Scientist: What surface does this nanobody cover on its target, a BrnT family toxin from Dyadobacter?
The target sequence: MIEFEWDQNNIKHVCDDYPERGNTVFGVESVFYDPDFLVTSKRLIRGELRYYAVGVNSLEMVKAVVYTISGTKVRPISCWPANKQTKRYYYENRKN
The starting nanobody: QVQLVESGGGLVQAGGSLRLSCAASGSTSNTVKRGWYRQAPGKQRELVATIYIRGQINYADSVKGRFTISRDNAKNTVYLQMNSLKPEDTAVYYCRHVLAVGLRASSYWGQGTQVTVSS

Predicted starting complex, target first:
């Protein structure tokens, strides 16, 4: 089981601040359950290692996500619809 | 190590019903989702229905209202009740389990069961 860290801060940023994206806690978590989930880059931002990745959510929509690792838990930071180039990259690297 | 065996496929007339079963054996405690996919000749495999460990369900638009996914966790079995079948539902139906090991998800597939809907 993948464990996630959610608090008021990242729920607000990921789900509430961008209502047009339609993110829910479950919808964002479902991206990480994609066996073809693909980490595309890592960035150190203000002392925190952030991972950038792509996968499909529970509705089979291709999403880009930003997250960090807090202990053994995934902490989602952002989630949005992948652009055409990112979708192409995802499908070209799909193995499952 | 999970093995999946589908059953319940066959030939049926349009408007009829079938019930597919997928029995899992092996280590299933890390399962995060289970589902059904189908592949018609000359087409890509497509999602039909999924059920997540916490009970959330998703259906493809083409089957909503006609198909129902369910599970029996005690039997390690997932079902697909298919009602009001149409010729366009003709395909090989595959069961899929997704397990999470650490921070990585892994996919297991069954061998598939043929469903043929005649007009």
């Amino acid at each position: 089981m993948i464990e996630f860290e959610w608090d008021q801060n990242n729920i607000k940023h990921v789900c509430d601040d961008y209502p047009e994206r339609g993110n829910t806690v479950f919808g964002v978590e479902s991206v990480f359950y994609d066996p073809d989930f693909l980490v595309t880059s890592k960035r150190l931002i203000r002392g925190e290692l952030r991972y950038y990745a792509v996968g499909v959510n529970s509705l089979e929509m291709v999403k880009a996500v930003v997250y960090t690792i807090s202990g053994t838990k995934v902490r989602p930071i952002s989630c949005w619809p992948a652009n055409k180039q990112t979708k192409r990259y995802y499908y070209e690297n799909r193995k499952n | 190590q999970v093995q999946l065996v589908e059953s319940g496929g066959g030939l049926v007339q349009a408007g009829g019903s079938l019930r597919l079963s997928c029995a899992a054996s092996g280590s299933t405690s890390n399962t995060v989702k289970r589902g059904w996919y189908r592949q018609a000749p000359g087409k890509q495999r497509e999602l039909v229905a999924t059920i997540y460990i916490r009970g959330q369900i998703n259906y493809a638009d083409s089957v909503k209202g006609r198909f129902t996914i369910s599970r029996d966790n005690a039997k390690n079995t997932v079902y697909l009740q298919m009602n009001s079948l149409k010729p366009e539902d003709t395909a090989v139906y595959y069961c899929r389990h997704v397990l999470a090991v650490g921070l990585r998800a892994s996919s297991y597939w069954g061998q598939g069961t043929q469903v043929t809907v005649s007009s």

Colleague: It covers the target's N-terminal M1 and I2, a helical stretch including F26 and Y33, the loop at P35, and S58 through E60. Numbering runs sequentially along each chain, not by an antibody scheme. All the structures are computed, and every verdict on binding comes from those models rather than from measurement.

Scientist: What about the mutation N30I in CDR1? The asparagine only grazes the target's M1.

Colleague: That candidate is a much poorer predicted binder, with no reliable pose. So faint a contact hardly explains it; the asparagine may help shape the loop.

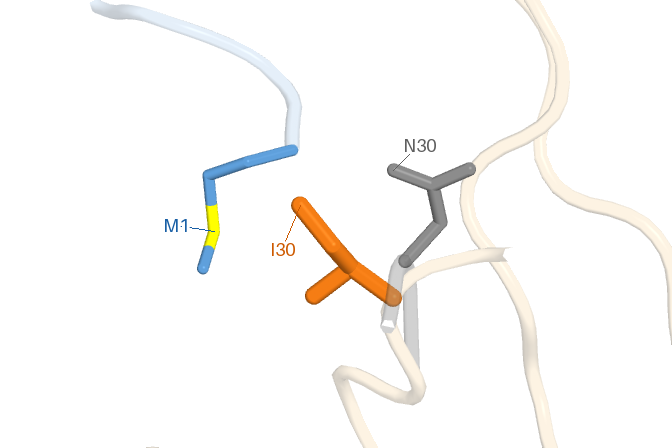
N30I overlaid on the earlier pose near target M1, with the old side chain gray, the new one orange and the target blue. Only one of the repeated predictions is pictured each time, with dashes for its possible hydrogen bonds; the description keeps to bonds found in a majority of the models.

Scientist: And V32F/Q56L? The valine rests on target Y33, and the CDR2 glutamine on target F26.

Colleague: Predicted binding is about unchanged, though the pose shifts. F32 meets target P35, while L56 lies against target E60, with a backbone hydrogen bond. Binder L47 loses target E60, and binder Y52 loses target S30 and Y33, so gains and losses may cancel.

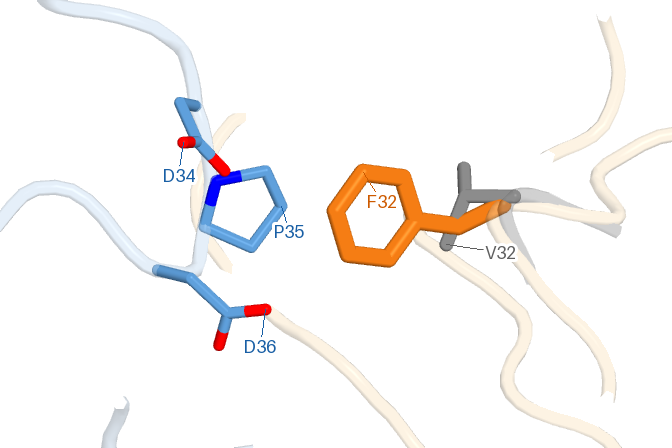
V32F near target D34, P35 and D36, with the old binder overlaid on the new pose.

Scientist: In CDR3, V98 and S107 both lie against target P35. What does V98S/S107G do?

Colleague: It gives a far poorer predicted binder that finds no dependable pose. Both mutations remove carbon beside the proline ring, probably thinning the nonpolar contact, but their effects can't be separated.

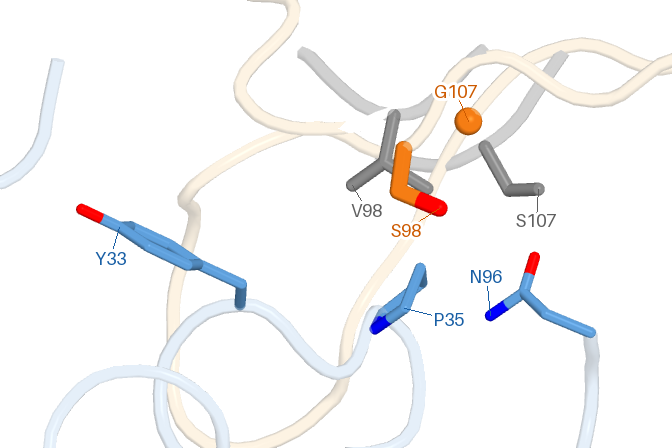
V98S/S107G overlaid on the earlier pose beside target Y33, P35 and N96.

Scientist: How about Y52H/S107R? The CDR2 tyrosine spans target F26, S30, Y33 and S58, and the serine touches target P35.

Colleague: This is a poorer predicted binder, and its placement is uncertain. Histidine may cover that aromatic patch less well, or the long, charged arginine may sit badly by the proline.

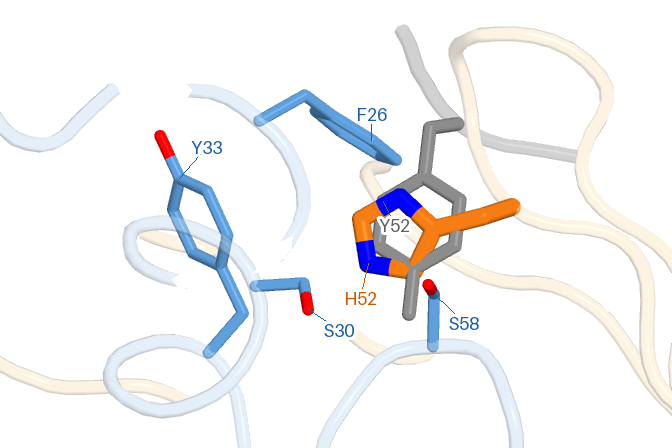
Y52H beside target F26, S30, Y33 and S58.

Scientist: Binder N58 hydrogen-bonds to the backbone of target S58 and touches target L59. What happens with N58L?

Colleague: The result is a poorer predicted binder. Leucine contacts target L59 and E60 but cannot make the hydrogen bond, and binder Y52 loses target S30. The new packing apparently doesn't repay those losses.

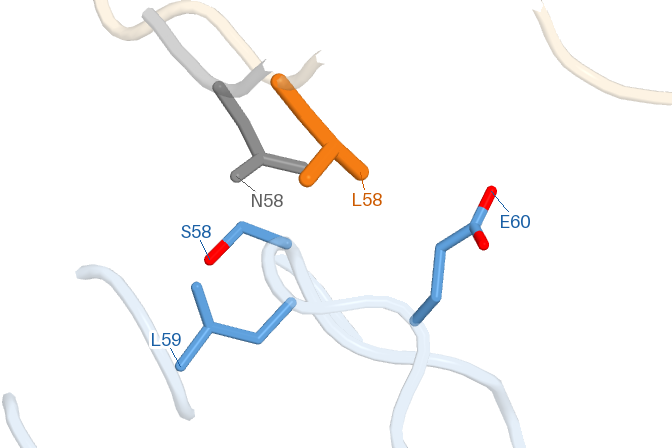
N58L with target S58, L59 and E60.

Scientist: And V32S, replacing the valine that rests on target Y33?

Colleague: Serine makes a much poorer predicted binder, with no trustworthy pose. This mutation comes alone, which suggests the position needs nonpolar bulk beside the tyrosine ring.

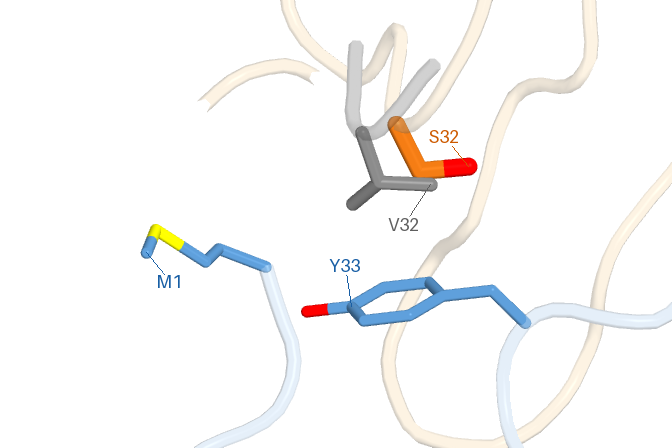
V32S near target M1 and Y33.

Scientist: What of N58Q/S106G? The asparagine engages target S58 and L59, and the serine just brushes target P35.

Colleague: Here we get a far poorer predicted binder and no settled pose. Glutamine may be too long for the asparagine's hydrogen bond, or glycine may loosen CDR3. The starting nanobody remains the working design.

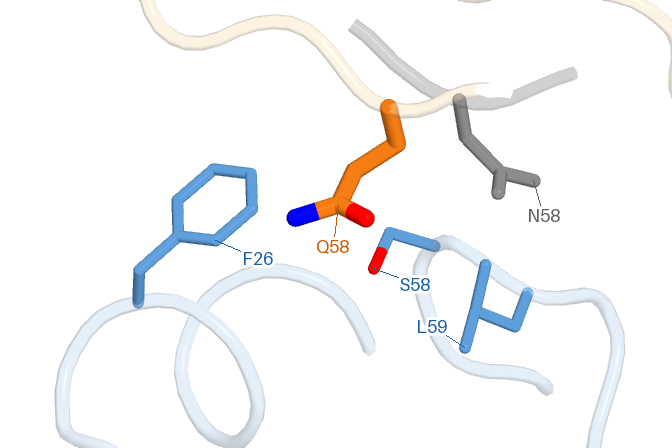
N58Q near target F26, S58 and L59.

Scientist: Suppose the serine touching target P35 changes alone, as S107P?

Colleague: That is a better predicted binder, and it becomes the working design. P107 keeps the contact with P35 and also reaches target N96. A compact nonpolar side chain plausibly suits this spot better than a hydroxyl.

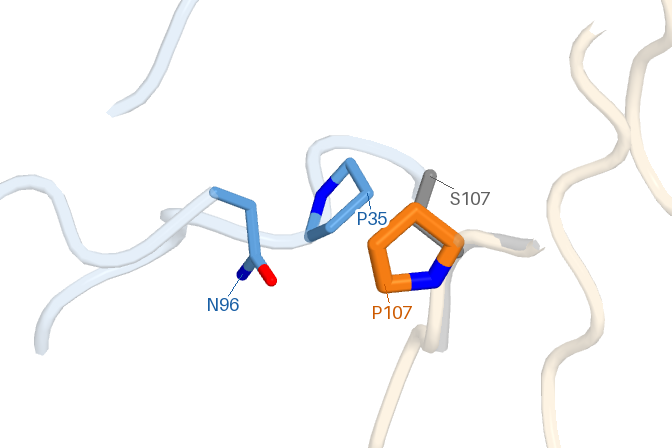
S107P with target P35 and N96.

Scientist: How does Y52K/A100Y compare? The tyrosine covers target F26, S30, Y33 and S58. The alanine touches target I2 and shares a backbone hydrogen bond with target M1.

Colleague: It is a much poorer predicted binder, without a credible pose. Lysine offers the aromatic patch a charge and no ring, while tyrosine at 100 may crowd the target's N-terminus. Either could be responsible.

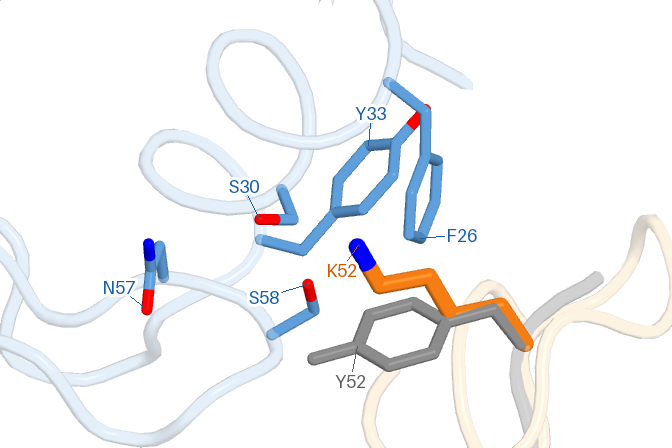
Y52K overlaid on the earlier pose beside target F26, S30, Y33, N57 and S58.

Scientist: And Y52D/G102L? That changes the same tyrosine, plus a glycine that skims target M1 and I2.

Colleague: Again we have a far poorer predicted binder whose pose is unresolved. Aspartate is short and costly to strip of water, so it probably suits the patch badly, though leucine could also strain CDR3.

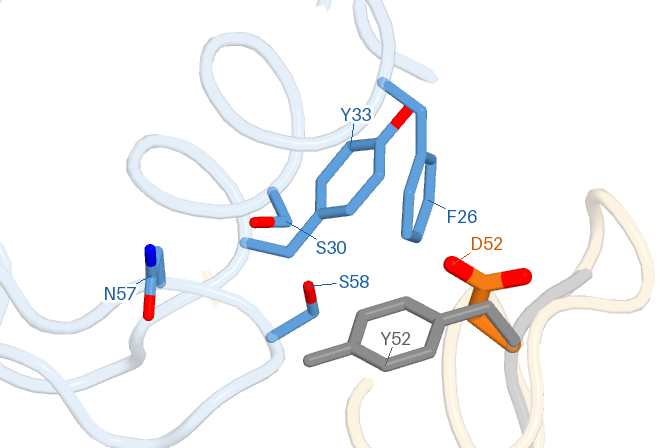
Y52D overlaid on the earlier pose beside target F26, S30, Y33, N57 and S58.

Scientist: What about Y52W/N58F, changing the tyrosine on that patch and the asparagine bonded to target S58?

Colleague: The pair makes a better predicted binder and joins the working design. W52 keeps the tyrosine's partners, and F58 lies against target F26, S58 and L59. Binder Y37 gains a hydrogen bond to target E60, and binder A100 meets target Y33. Binder R54 loses its salt bridge to target E29, and binder N30 and A100 lose hydrogen bonds to target M1. Broader aromatic packing may outweigh those losses, but neither mutation can take sole credit.

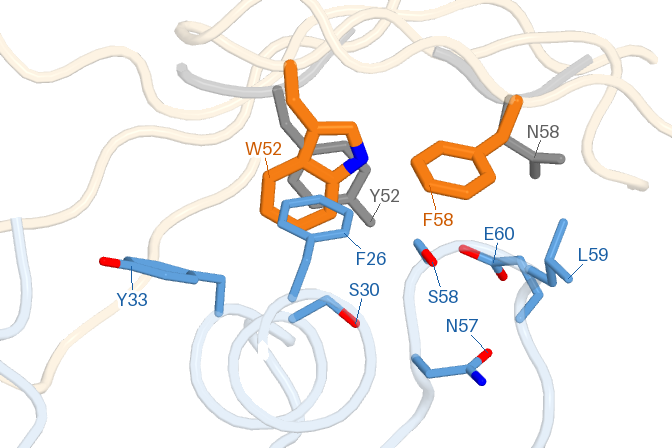
Y52W/N58F with target F26, S30, Y33, N57, S58, L59 and E60.

Scientist: Then Y59F/P107A? The tyrosine scarcely reaches target L59, and the proline touches target P35 and N96.

Colleague: This candidate is a better predicted binder too, so both mutations carry forward. F59 has no consistent target contact, and A107 keeps the proline's partners. The contacts don't explain the gain, though they suggest the proline ring is dispensable.

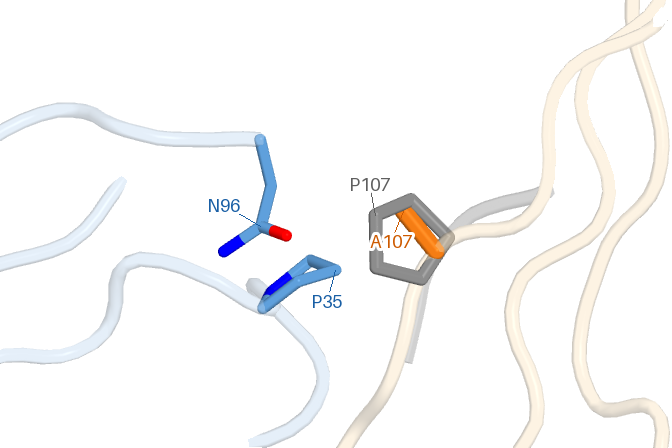
P107A with target P35 and N96.

Scientist: How does W52Y/L103F fare? The tryptophan covers target F26, S30, Y33 and S58, and the leucine now touches target I2 and V74.

Colleague: It comes out a poorer predicted binder. Y52 retains the same partners, while F103 leaves target I2 and contacts I69, T72 and V74. The smaller ring at 52 or the changed fit at 103 could account for it.

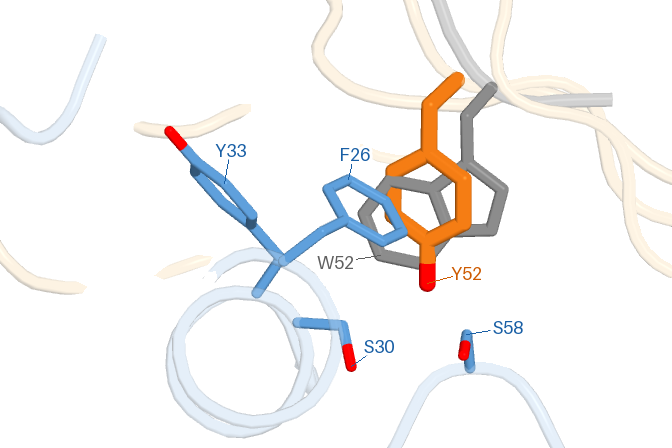
W52Y with target F26, S30, Y33 and S58.

Scientist: And V32T/R96F? The valine now touches target M1 and Y33. The arginine lies on target P35 and hydrogen-bonds to the backbone of target N96.

Colleague: Together they make a much poorer predicted binder. T32 keeps Y33 but not M1, and F96 makes no lasting contact. Binder L103 also loses target I2, and binder A105 loses target P35. Polarity at 32 may hurt, as serine suggests, but so may losing the arginine's reach.

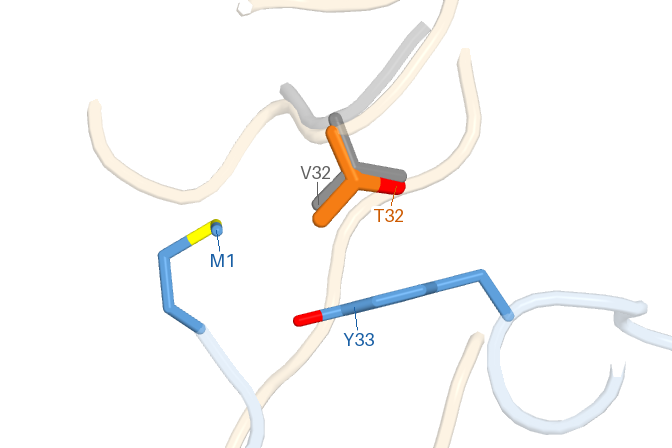
V32T near target M1 and Y33.

Scientist: What does T50G/S106I do? The threonine only brushes target S58, and the serine target P35.

Colleague: It is neither a better nor a poorer predicted binder, so the working design stands. G50 has no regular contact, and I106 stays marginal. Binder K33 gains a salt bridge to target E60 as binder Y37 loses its hydrogen bond there. Binder F58 trades target F26 for E60, and binder A100 replaces I53 against target M1. These exchanges seem to balance.

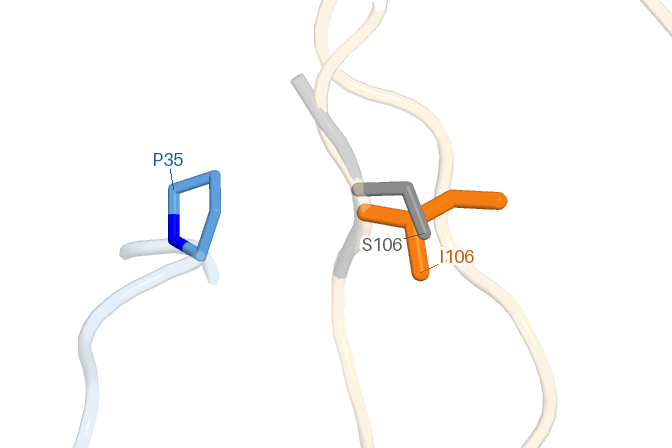
S106I near target P35.

Scientist: What about L99T/A105V? The leucine has no stable target contact, while the alanine sits against target Y33 and P35.

Colleague: That yields a better predicted binder, and the working design takes both. T99 still stays off the target, and V105 keeps the alanine's partners. Valine may fill the space by those rings more fully, although replacing the leucine could also help the loop.

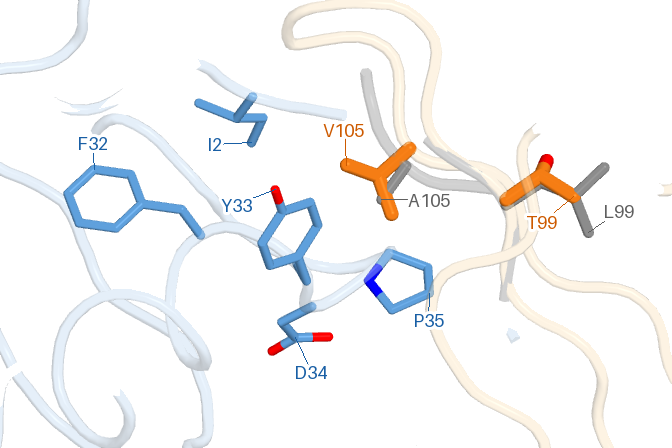
L99T/A105V with target I2, F32, Y33, D34 and P35.

Scientist: And G102N, where the glycine skims target M1 and I2?

Colleague: It is a comparable predicted binder, so the glycine stays. Asparagine touches the same residues just as lightly, suggesting room for a modest polar side chain but little to gain.

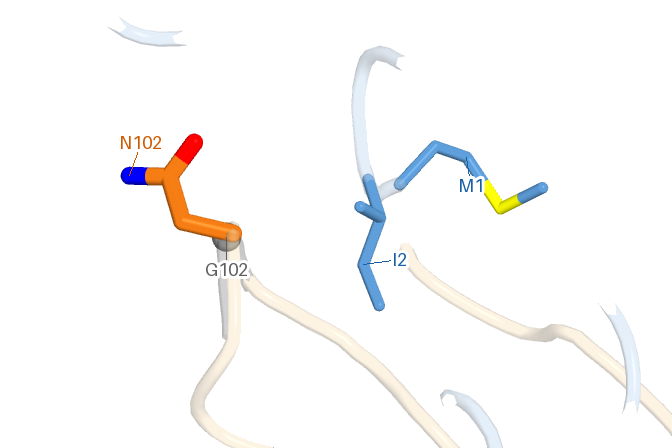
G102N near target M1 and I2.

Scientist: How about G102T/A107W, changing that glycine and the alanine against target P35?

Colleague: This one is a far poorer predicted binder. T102 remains peripheral, while W107 touches target P35 and N96 and hydrogen-bonds to the latter. However, binder W109 loses target N96, and binder Y37 loses its packing on target E60. The large ring may displace better contacts, or branched threonine may strain the loop.

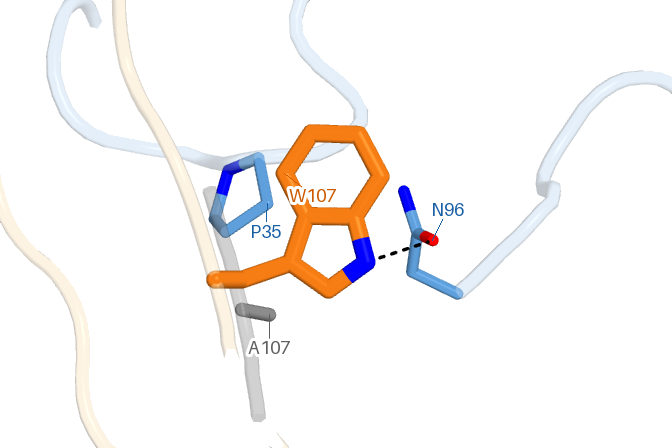
A107W with target P35 and N96.

Scientist: Which design is best overall?

Colleague: The working design with Y52W/N58F/Y59F/L99T/A105V/S107A. It is a far better predicted binder than the start, and its modelled interface is confident.
Its sequence: QVQLVESGGGLVQAGGSLRLSCAASGSTSNTVKRGWYRQAPGKQRELVATIWIRGQIFFADSVKGRFTISRDNAKNTVYLQMNSLKPEDTAVYYCRHVTAVGLRVSAYWGQGTQVTVSS

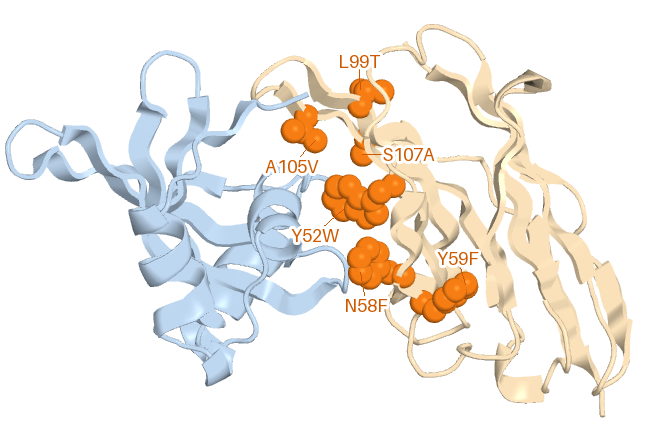
The final complex, with the target pale blue, the binder pale orange and side chains that differ from the start as orange spheres.

Scientist: So what does this target want from a binder?

Colleague: The predictions favor mostly nonpolar packing. Aromatic rings at binder 52 and 58, best as tryptophan and phenylalanine together, cover target F26, S30, Y33, S58 and L59. Compact nonpolar side chains suit the surface around target Y33 and P35: binder V32, V98, A100, V105 and A107, with R96 also against the proline. Binder L103 covers target I2 and V74, while framework Y37 and L47 meet target E60, and W109 meets target N96.

The predictions disfavor isoleucine at binder 30, serine at 32 and leucine at 58. With less certainty, since these mutations come in pairs, they also argue against charge at 52, replacing R96, shrinking V98, and large side chains at 100 or 107.